Substitutions in an antibody Fv designed against a Pseudomonas TrbM/KikA/MpfK family protein

The starting Fv sat against a TrbM/KikA/MpfK family conjugal transfer protein from Pseudomonas, with its heavy chain on a loop and its light chain spanning that loop and nearby helices. Nothing was tested experimentally: all structures and effects on binding are predictions.

Target: MKFNRVIAGAMLAGLFALPMPSWADDPCEVTLCMWGAFNGVRPSECSSSYKKYFSIIKKKRGKIRWDQTADAREQYLSKCPTAEKDPINKIQSKFGKALG

Starting Fv: VH: QVQLTESGPGLVAPSQSLSITCTVSGFSLTKDHVHWVRQPPGKGLEWLVVIDKDGDKYYNSALKSRLSISKDNSKSQVFLKMNSLQTDDTAMYYCAREQKGRYWGQGTTLTVSS VL: DIELTQSPATLSVTPGDSVSLSCRASQSWLSIFHWYQQKSHESPRLLIKYISESVSGIPSRFSGSGSGTDFTLSINSVETEDFGMYFCQQSDFKDVTFGGGTKLEIK

Predicted complex (target, then binder):
């Protein structure tokens, strides 16, 4: 699967600096990987996307606020310009309040 | 009720430009995305471009150099332009709302001929 | 980049027959997959969404199945109104690809 075909040239330019793969952690790529996970498929090339999605955590007073966490995760996936709402809702129902 | 209606010139000479308009109703262009898809006579469908709710654009890479898309949210209109037309650009041109996978316009025919 | 291969290109049947239309993706099960019907002189219309989910207003004789790279549209007891073109579509949220189509025609 090729997530970043358009961006591949830019990755070479980023070899010397901060992790440029923030664009490799594109909300569309994360949404696609999480949709695969919802359907029971977790290819190894999605590992960084899972880490990105599950790293979105909202806390107050040192405790995880799961409703706010789920909302933040949904907002992130919704940044994908072509994401359909039904896949996002299904992802969130299974993973929005989970750690992995 | 959701409707999409395409309008365009019908007949255009080779090397000229196509300009077609998709007018939508029943939904907001700030809430959904709109695709353009074409179908040459007797052939299958070819996706051209999408413009999303925020105005970001994604083009079929084979046609990107000849395509541009824009919209006017207040007029509920999406505009497609294609340059350097050739006879093999003859097709039915559809706009479609693909979020939720449901609504296509009736299409507008473009004929590219001398 | 996904390529969708539909087979057969043409399927000739008698009303009442049950048929299956095949769509094979070159690679990618990480995608959104839909089926469309297009009758003569009409625009395409959504028939089955997300591989197998029903669409409001579509007769229950239509069903979809598949996983991985192999997807099937089934029509149980074809009716005369079902003749026309059928397209599969795949999207990975950036690219949208259609299959070449299967023509369902009367024998």
């Amino acid at each position: 699967m090729k997530f970043n075909r358009v961006i591949a040239g830019a990755m070479l330019a980023g070899l010397f600096a901060l992790p440029m793969p923030s664009w490799a952690d594109d909300p569309c790529e994360v949404t696609l990987c999480m949709w695969g996970a919802f359907n029971g498929v977790r290819p190894s090339e999605c590992s960084s996307s899972y880490k990105k999605y599950f790293s979105i955590i909202k806390k107050k007073r040192g405790k995880i606020r799961w409703d706010q966490t789920a909302d933040a995760r949904e907002q992130y996936l919704s940044k994908c310009p072509t994401a359909e709402k039904d896949p996002i809702n299904k992802i969130q129902s299974k993973f929005g309040k989970a750690l992995g | 009720q959701v409707q999409l209606t395409e309008s365009g010139p019908g007949l255009v000479a080779p090397s000229q430009s196509l300009s077609i308009t998709c007018t939508v109703s029943g939904f907001s262009l700030t809430k959904d995305h709109v695709h353009w898809v074409r179908q040459p006579p007797g052939k299958g469908l070819e996706w051209l471009v999408v413009i999303d709710k925020d105005g970001d654009k994604y083009y079929n890479s084979a046609l990107k150099s000849r395509l541009s898309i824009s919209k006017d949210n207040s007029k509920s209109q999406v505009f497609l332009k294609m340059n350097s037309l050739q006879t093999d650009d003859t097709a039915m041109y559809y706009c479609a709302r693909e979020q939720k996978g449901r609504y296509w316009g009736q299409g507008t025919t473009l004929t590219v001929s001398s | 980049d996904i390529e969708l291969t539909q087979s057969p290109a043409t399927l000739s049947v008698t009303p009442g027959d049950s048929v299956s239309l095949s769509c094979r993706a070159s690679q990618s099960w990480l995608s959104i997959f839909h089926w469309y019907q297009q009758k003569s002189h009409e625009s395409p219309r959504l028939l089955i969404k997300y591989i197998s989910e029903s669409v409001s207003g579509i007769p229950s004789r239509f069903s979809g199945s598949g996983s991985g790279t192999d997807f099937t549209l089934s029509i149980n007891s074809v009716e005369t109104e079902d003749f026309g073109m059928y397209f599969c579509q795949q999207s990975d949220f950036k690219d949208v690809t259609f299959g070449g189509g299967t023509k369902l025609e009367i024998k």

Numbering is sequential along each chain. Antibody residues are marked heavy or light, and all others belong to the target. The starting design served as the first lead.

(1) Light Tyr50 in CDR-L2, which hydrogen-bonded to Glu84 and packed against Glu84, Asp86 and Pro87, was changed to Arg. The substitution was expected to hurt. The variant could not be placed reliably. Although Arg complements acids, the aromatic ring probably fitted this surface better.

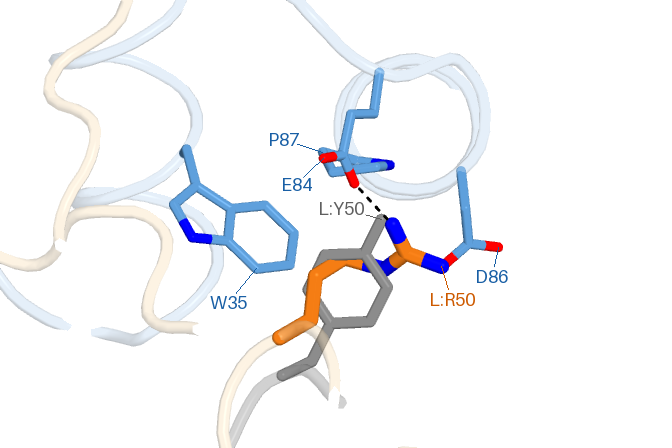
Light Tyr50 to Arg near Trp35, Glu84, Asp86 and Pro87, with the old side chain gray, the new one orange and target residues blue. Only one of the repeated predictions is pictured each time, with dashes for its possible hydrogen bonds; the text counts only contacts that most of the models share.

(2) Light Lys94 to Tyr replaced a CDR-L3 residue that formed a salt bridge with Asp26 and lay against Cys28. This was expected to hurt binding. The pose was uncertain, but losing the charge pair is a plausible cause.

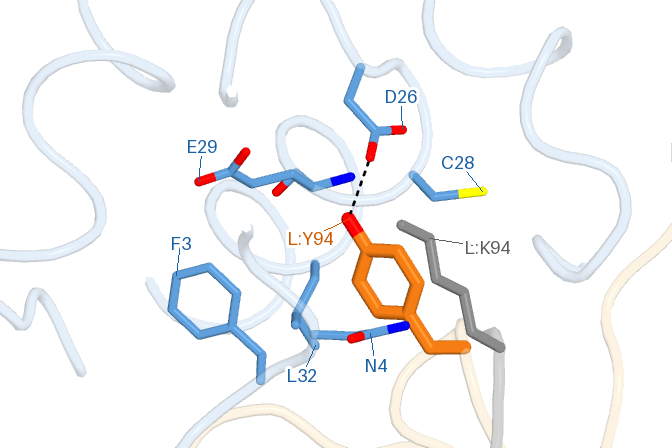
Light Lys94 to Tyr near Asp26, Cys28 and Glu29.

(3) This variant combined heavy Val50 to Ile, heavy Asp52 to Tyr and light Ile32 to Glu. The original residues touched Thr82, Pro81, and Trp35 with Pro87, respectively. Together the substitutions were expected to hurt. No dependable pose emerged. An acid may suit the nonpolar Trp35 and Pro87 poorly, though its effect was not isolated.

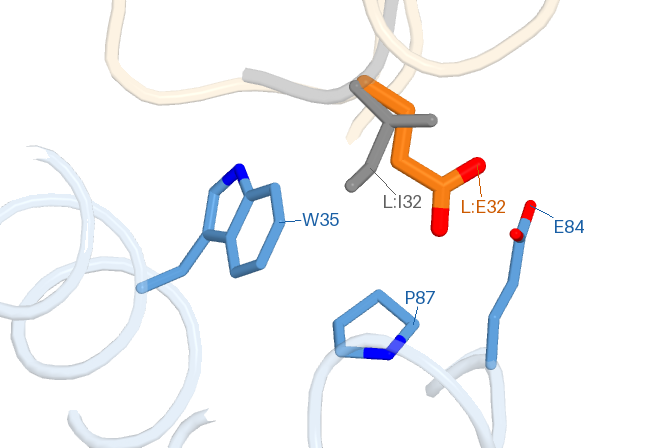
Light Ile32 to Glu near Trp35, Glu84 and Pro87, with the variant superposed on the earlier pose.

(4) Light Ser31 in CDR-L1, whose backbone hydrogen-bonded to Trp35, became Met. Little change in binding was expected, and the current lead stayed. The pose was unresolved, but a backbone bond need not depend on the side chain.

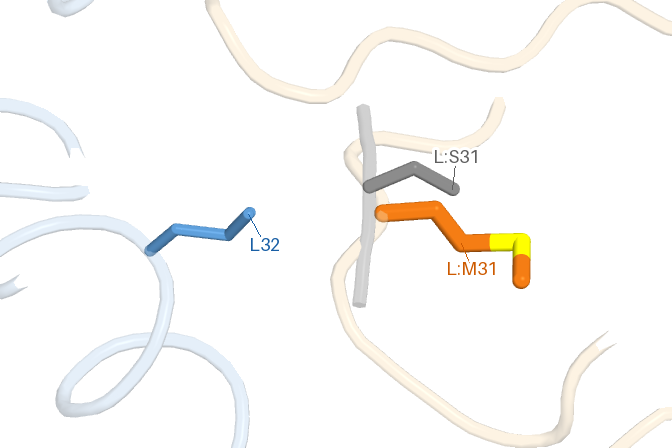
Light Ser31 to Met near Leu32.

(5) Light Phe93 to Asp altered a CDR-L3 residue that packed against Thr31, Leu32 and Cys80 and made a backbone hydrogen bond to Thr82. The model suggested that this would hurt. It gave no reliable placement, but a small charged group would probably cover this largely nonpolar patch poorly.

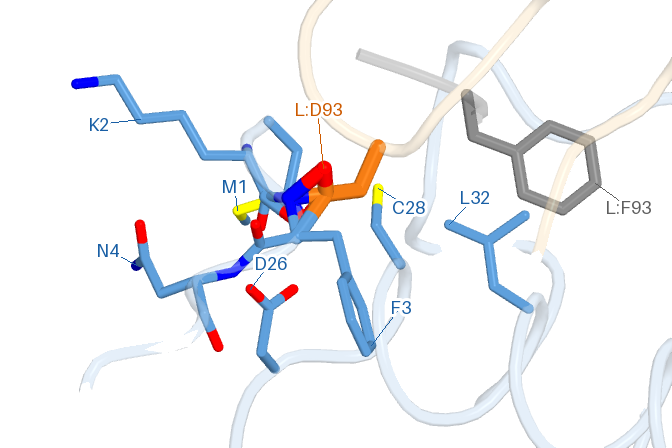
Light Phe93 to Asp near Asp26, Cys28 and Leu32.

(6) Heavy Asp52, resting on Pro81 from CDR-H2, was changed to Asn. This was expected to help greatly, and the variant became the current lead. Heavy Asn52 still met Pro81, now joined by heavy Val50, while heavy Glu98 reached Glu84 and light Phe93 reached Pro87. A neutral amide probably costs less than a carboxylate to bury against proline.

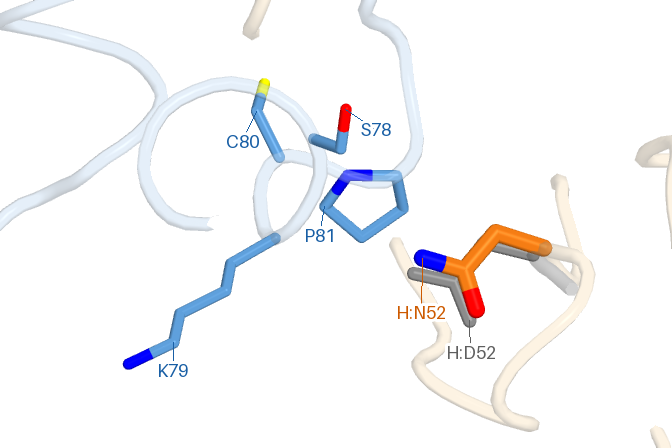
Heavy Asp52 to Asn near Lys79, Cys80 and Pro81, with the old binder superposed on the new pose.

(7) Light Ser91 in CDR-L3, which had no persistent target contact, became Asn. The substitution was expected to help and was carried forward. The amide hydrogen-bonded to the Thr82 backbone, and heavy Trp47 packed against Thr82, although light Phe93 left Pro87. The longer side chain apparently reached a partner that Ser could not.

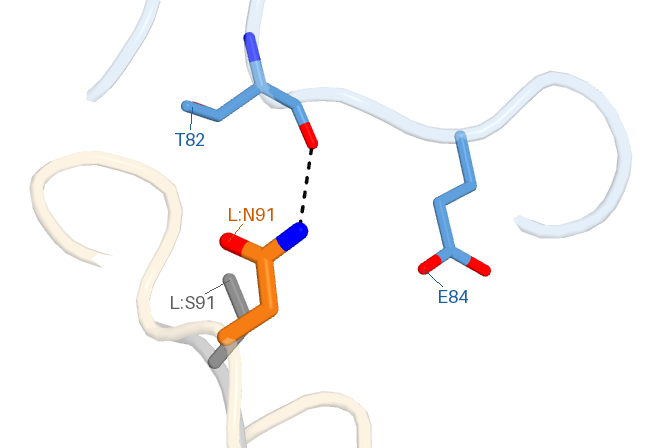
Light Ser91 to Asn near Thr82 and Glu84.

(8) Heavy Val50 to Tyr, light Trp29 to Ile and light Tyr50 to His were made together. In the current lead, the first position touched Pro81 and Thr82, the second had no stable contact, and the third bonded to Glu84 and lay on Asp86 and Pro87. The combination was expected to hurt badly. Its pose was uncertain; crowding at the target loop or weaker cover of Pro87 could each have contributed.

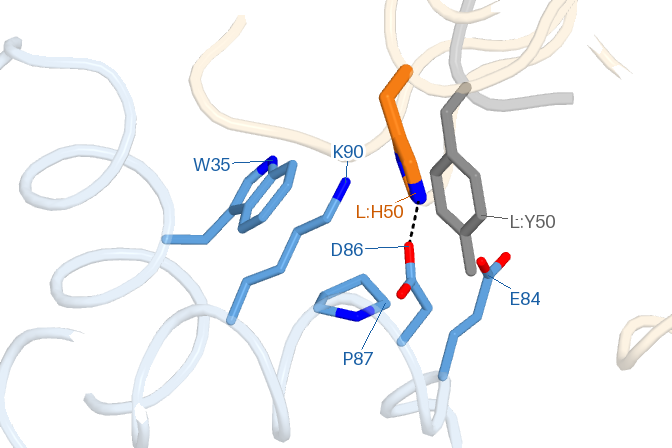
Light Tyr50 to His near Glu84, Asp86 and Pro87.

(9) Light Asn91 to Asp replaced the amide bonded to the Thr82 backbone. Predicted binding was hurt severely. The bond disappeared, the new carboxylate lay close to Glu84, and heavy Tyr58 lost contact with Thr82. Since the two side chains are similar in size, charge repulsion and loss of a hydrogen-bond donor were the likely causes.

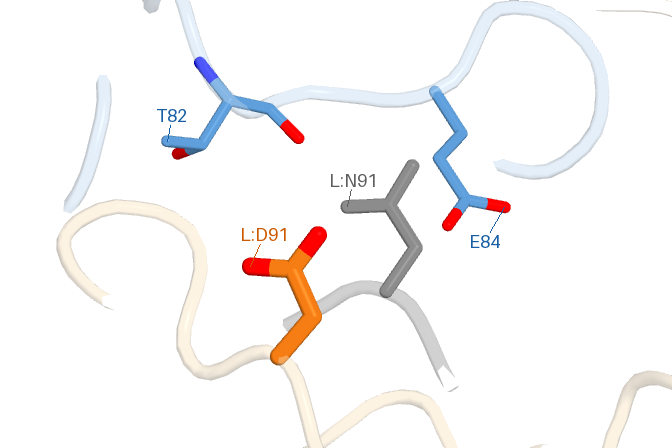
Light Asn91 to Asp near Thr82 and Glu84.

(10) This variant carried heavy Lys57 to Thr, heavy Glu98 to Leu and light Asp95 to Gln. Heavy Lys57 had grazed Pro81, heavy Glu98 had pressed against the like-charged Glu84, and light Asp95 had no lasting contact. The set was expected to help, and all three entered the current lead. Heavy Leu98 only brushed Glu84, while the other two remained peripheral. Heavy Gln99 traded packing on Lys85 for a bond to its backbone, and light Lys94 gained a salt bridge with Glu29. Relief of repulsion at Glu84 is plausible, but no substitution was tried alone.

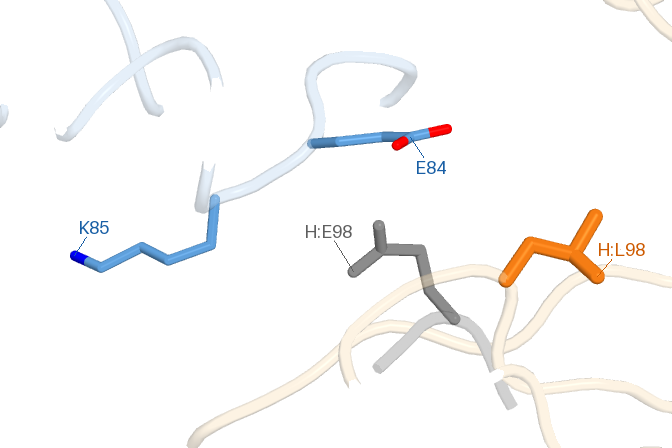
Heavy Glu98 to Leu near Glu84 and Lys85.

(11) Light Ile32 in CDR-L1, now packed against Glu84 and Pro87, was changed to His. This was expected to hurt substantially. His kept both contacts and hydrogen-bonded to Glu84, but the pose shifted. Heavy His33 met Pro81 and heavy Asn52 bonded to the Lys79 backbone, while heavy Trp47 and Val50 left Thr82 and heavy Gln99 lost its bond to Lys85. The added bonds apparently did not compensate for the disturbed fit.

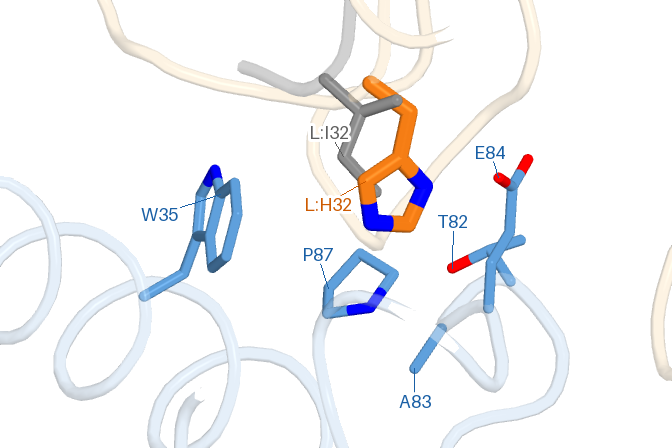
Light Ile32 to His near Trp35, Glu84 and Pro87.

(12) Heavy Asp56 to Leu changed another CDR-H2 residue lying on Pro81. The prediction was that it would hurt considerably. Leu scarcely reached Lys79 and Pro81. The heavy chain showed the same gains and losses as in variant 11, plus a bond from heavy Tyr58 to Asp26. Extra hydrophobicity evidently brought no better packing here.

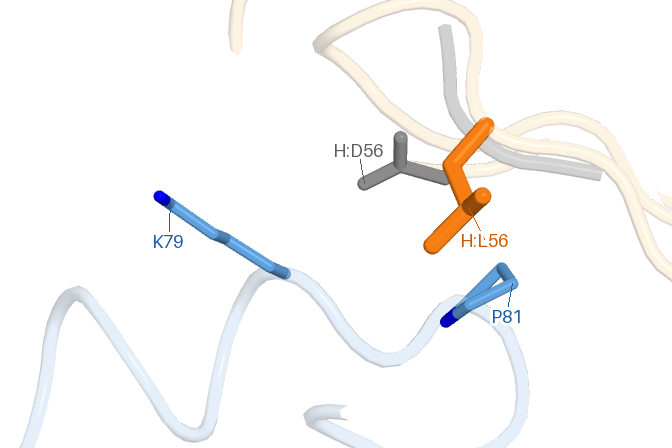
Heavy Asp56 to Leu near Lys79 and Pro81, with the old binder superposed on the new pose.

(13) Heavy Asp56 to Gly, heavy Gln99 to Gly and light Lys94 to Arg were combined. The first had packed on Pro81, the second had bonded to the Lys85 backbone, and the third had paired with Asp26 and Glu29 and made a backbone bond to Thr82. The variant was expected to hurt binding. The glycines made only marginal contact, and light Arg94 kept just the Asp26 bridge. Any of these losses may have mattered.

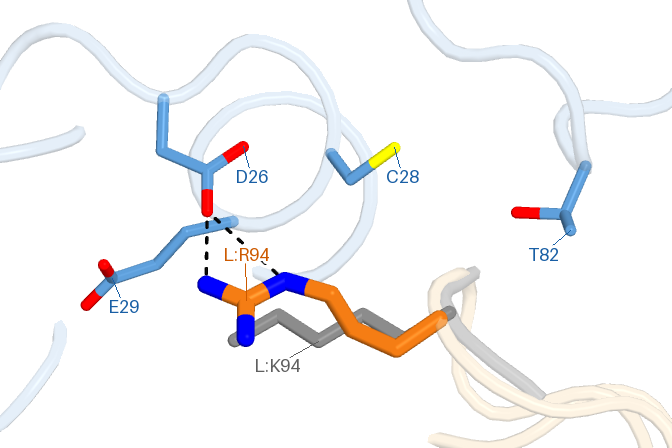
Light Lys94 to Arg near Asp26, Glu29 and Thr82.

(14) Light Glu53 in CDR-L2, salt-bridged to Lys90, became Tyr. This was expected to hurt markedly. Tyr hardly touched Lys90, and the heavy chain contacts rearranged as in variant 12. The charge pair may have helped hold the whole Fv in position.

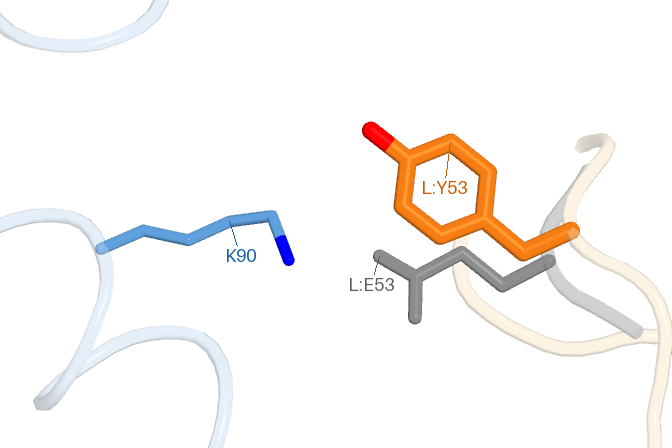
Light Glu53 to Tyr near Lys90, with the old binder superposed on the new pose.

(15) Light Ser31, by now only grazing Trp35, was changed to Gly. The substitution was expected to help, giving a new current lead. Gly lay loosely by Leu32 and Trp35, and light Lys94 lost its bridge to Glu29. These contacts do not explain the gain, although greater backbone freedom is a possibility.

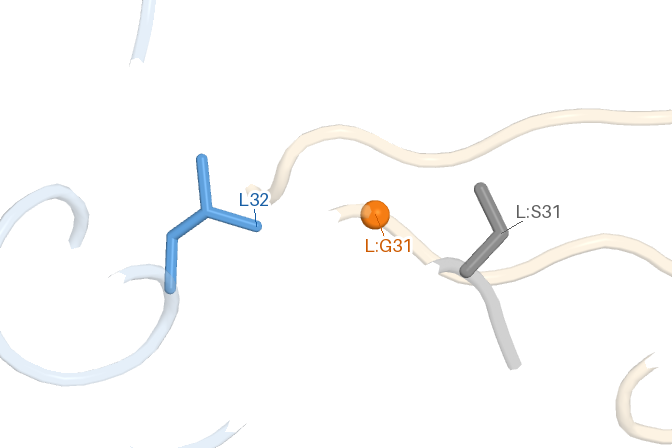
Light Ser31 to Gly near Leu32.

(16) Heavy His33 to Gln replaced a CDR-H1 residue in slight contact with Pro81. It was expected to make little difference and was not kept. Gln bonded to the Ala83 backbone and heavy Gln99 packed against Glu84, gains perhaps offset by the cost of desolvating the amide.

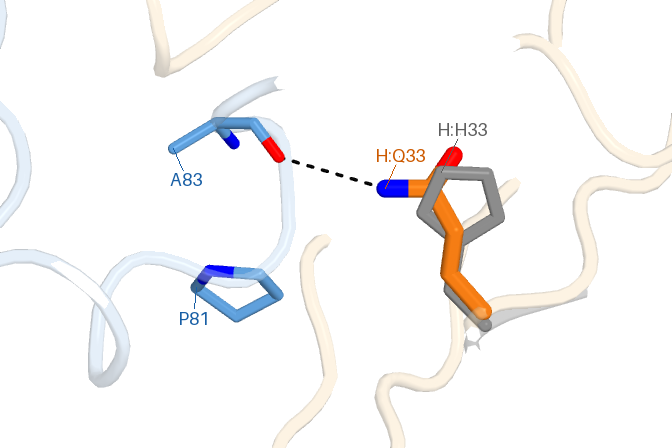
Heavy His33 to Gln near Pro81 and Ala83.

Variant 15 was the best overall, with a confidently modelled interface and far better predicted binding than the start. It carried heavy Asn52, Thr57 and Leu98 and light Gly31, Asn91 and Gln95.

Final Fv: VH: QVQLTESGPGLVAPSQSLSITCTVSGFSLTKDHVHWVRQPPGKGLEWLVVINKDGDTYYNSALKSRLSISKDNSKSQVFLKMNSLQTDDTAMYYCARLQKGRYWGQGTTLTVSS VL: DIELTQSPATLSVTPGDSVSLSCRASQSWLGIFHWYQQKSHESPRLLIKYISESVSGIPSRFSGSGSGTDFTLSINSVETEDFGMYFCQQNDFKQVTFGGGTKLEIK

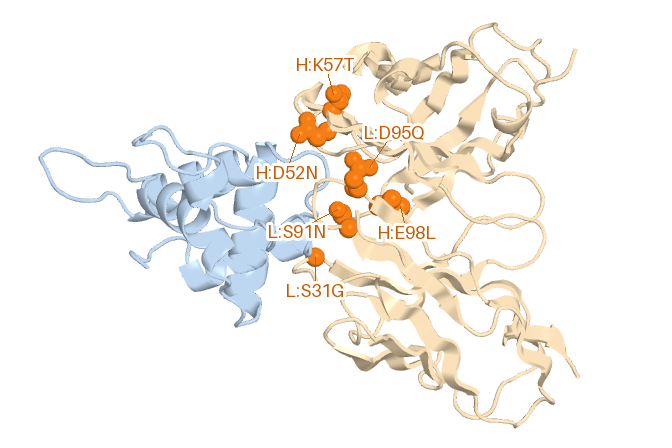
The final complex, with the target pale blue, the Fv pale orange and side chains differing from the start as orange spheres.

The predictions favored a close, uncharged fit around Pro81 and Thr82, supplied by heavy Trp47, Val50, Asn52 and Tyr58, with amides at light Asn91 and heavy Gln99 bonding to the Thr82 and Lys85 backbones. Glu84 was met by hydrogen bonds from light His34 and Tyr50 and a salt bridge from heavy Arg102. Nonpolar light Leu30, Ile32 and Phe93 covered the patch around Leu32 and Trp35, with Gly preferred at light position 31. At the edges, the model favored a base at light Lys94 for Asp26 and an acid at light Glu53 for Lys90. It disfavored adding an acid near Glu84, replacing the aromatic light Tyr50 or Phe93 with charged residues, breaking those edge salt bridges, and gaining hydrogen bonds at the expense of packing on Thr82.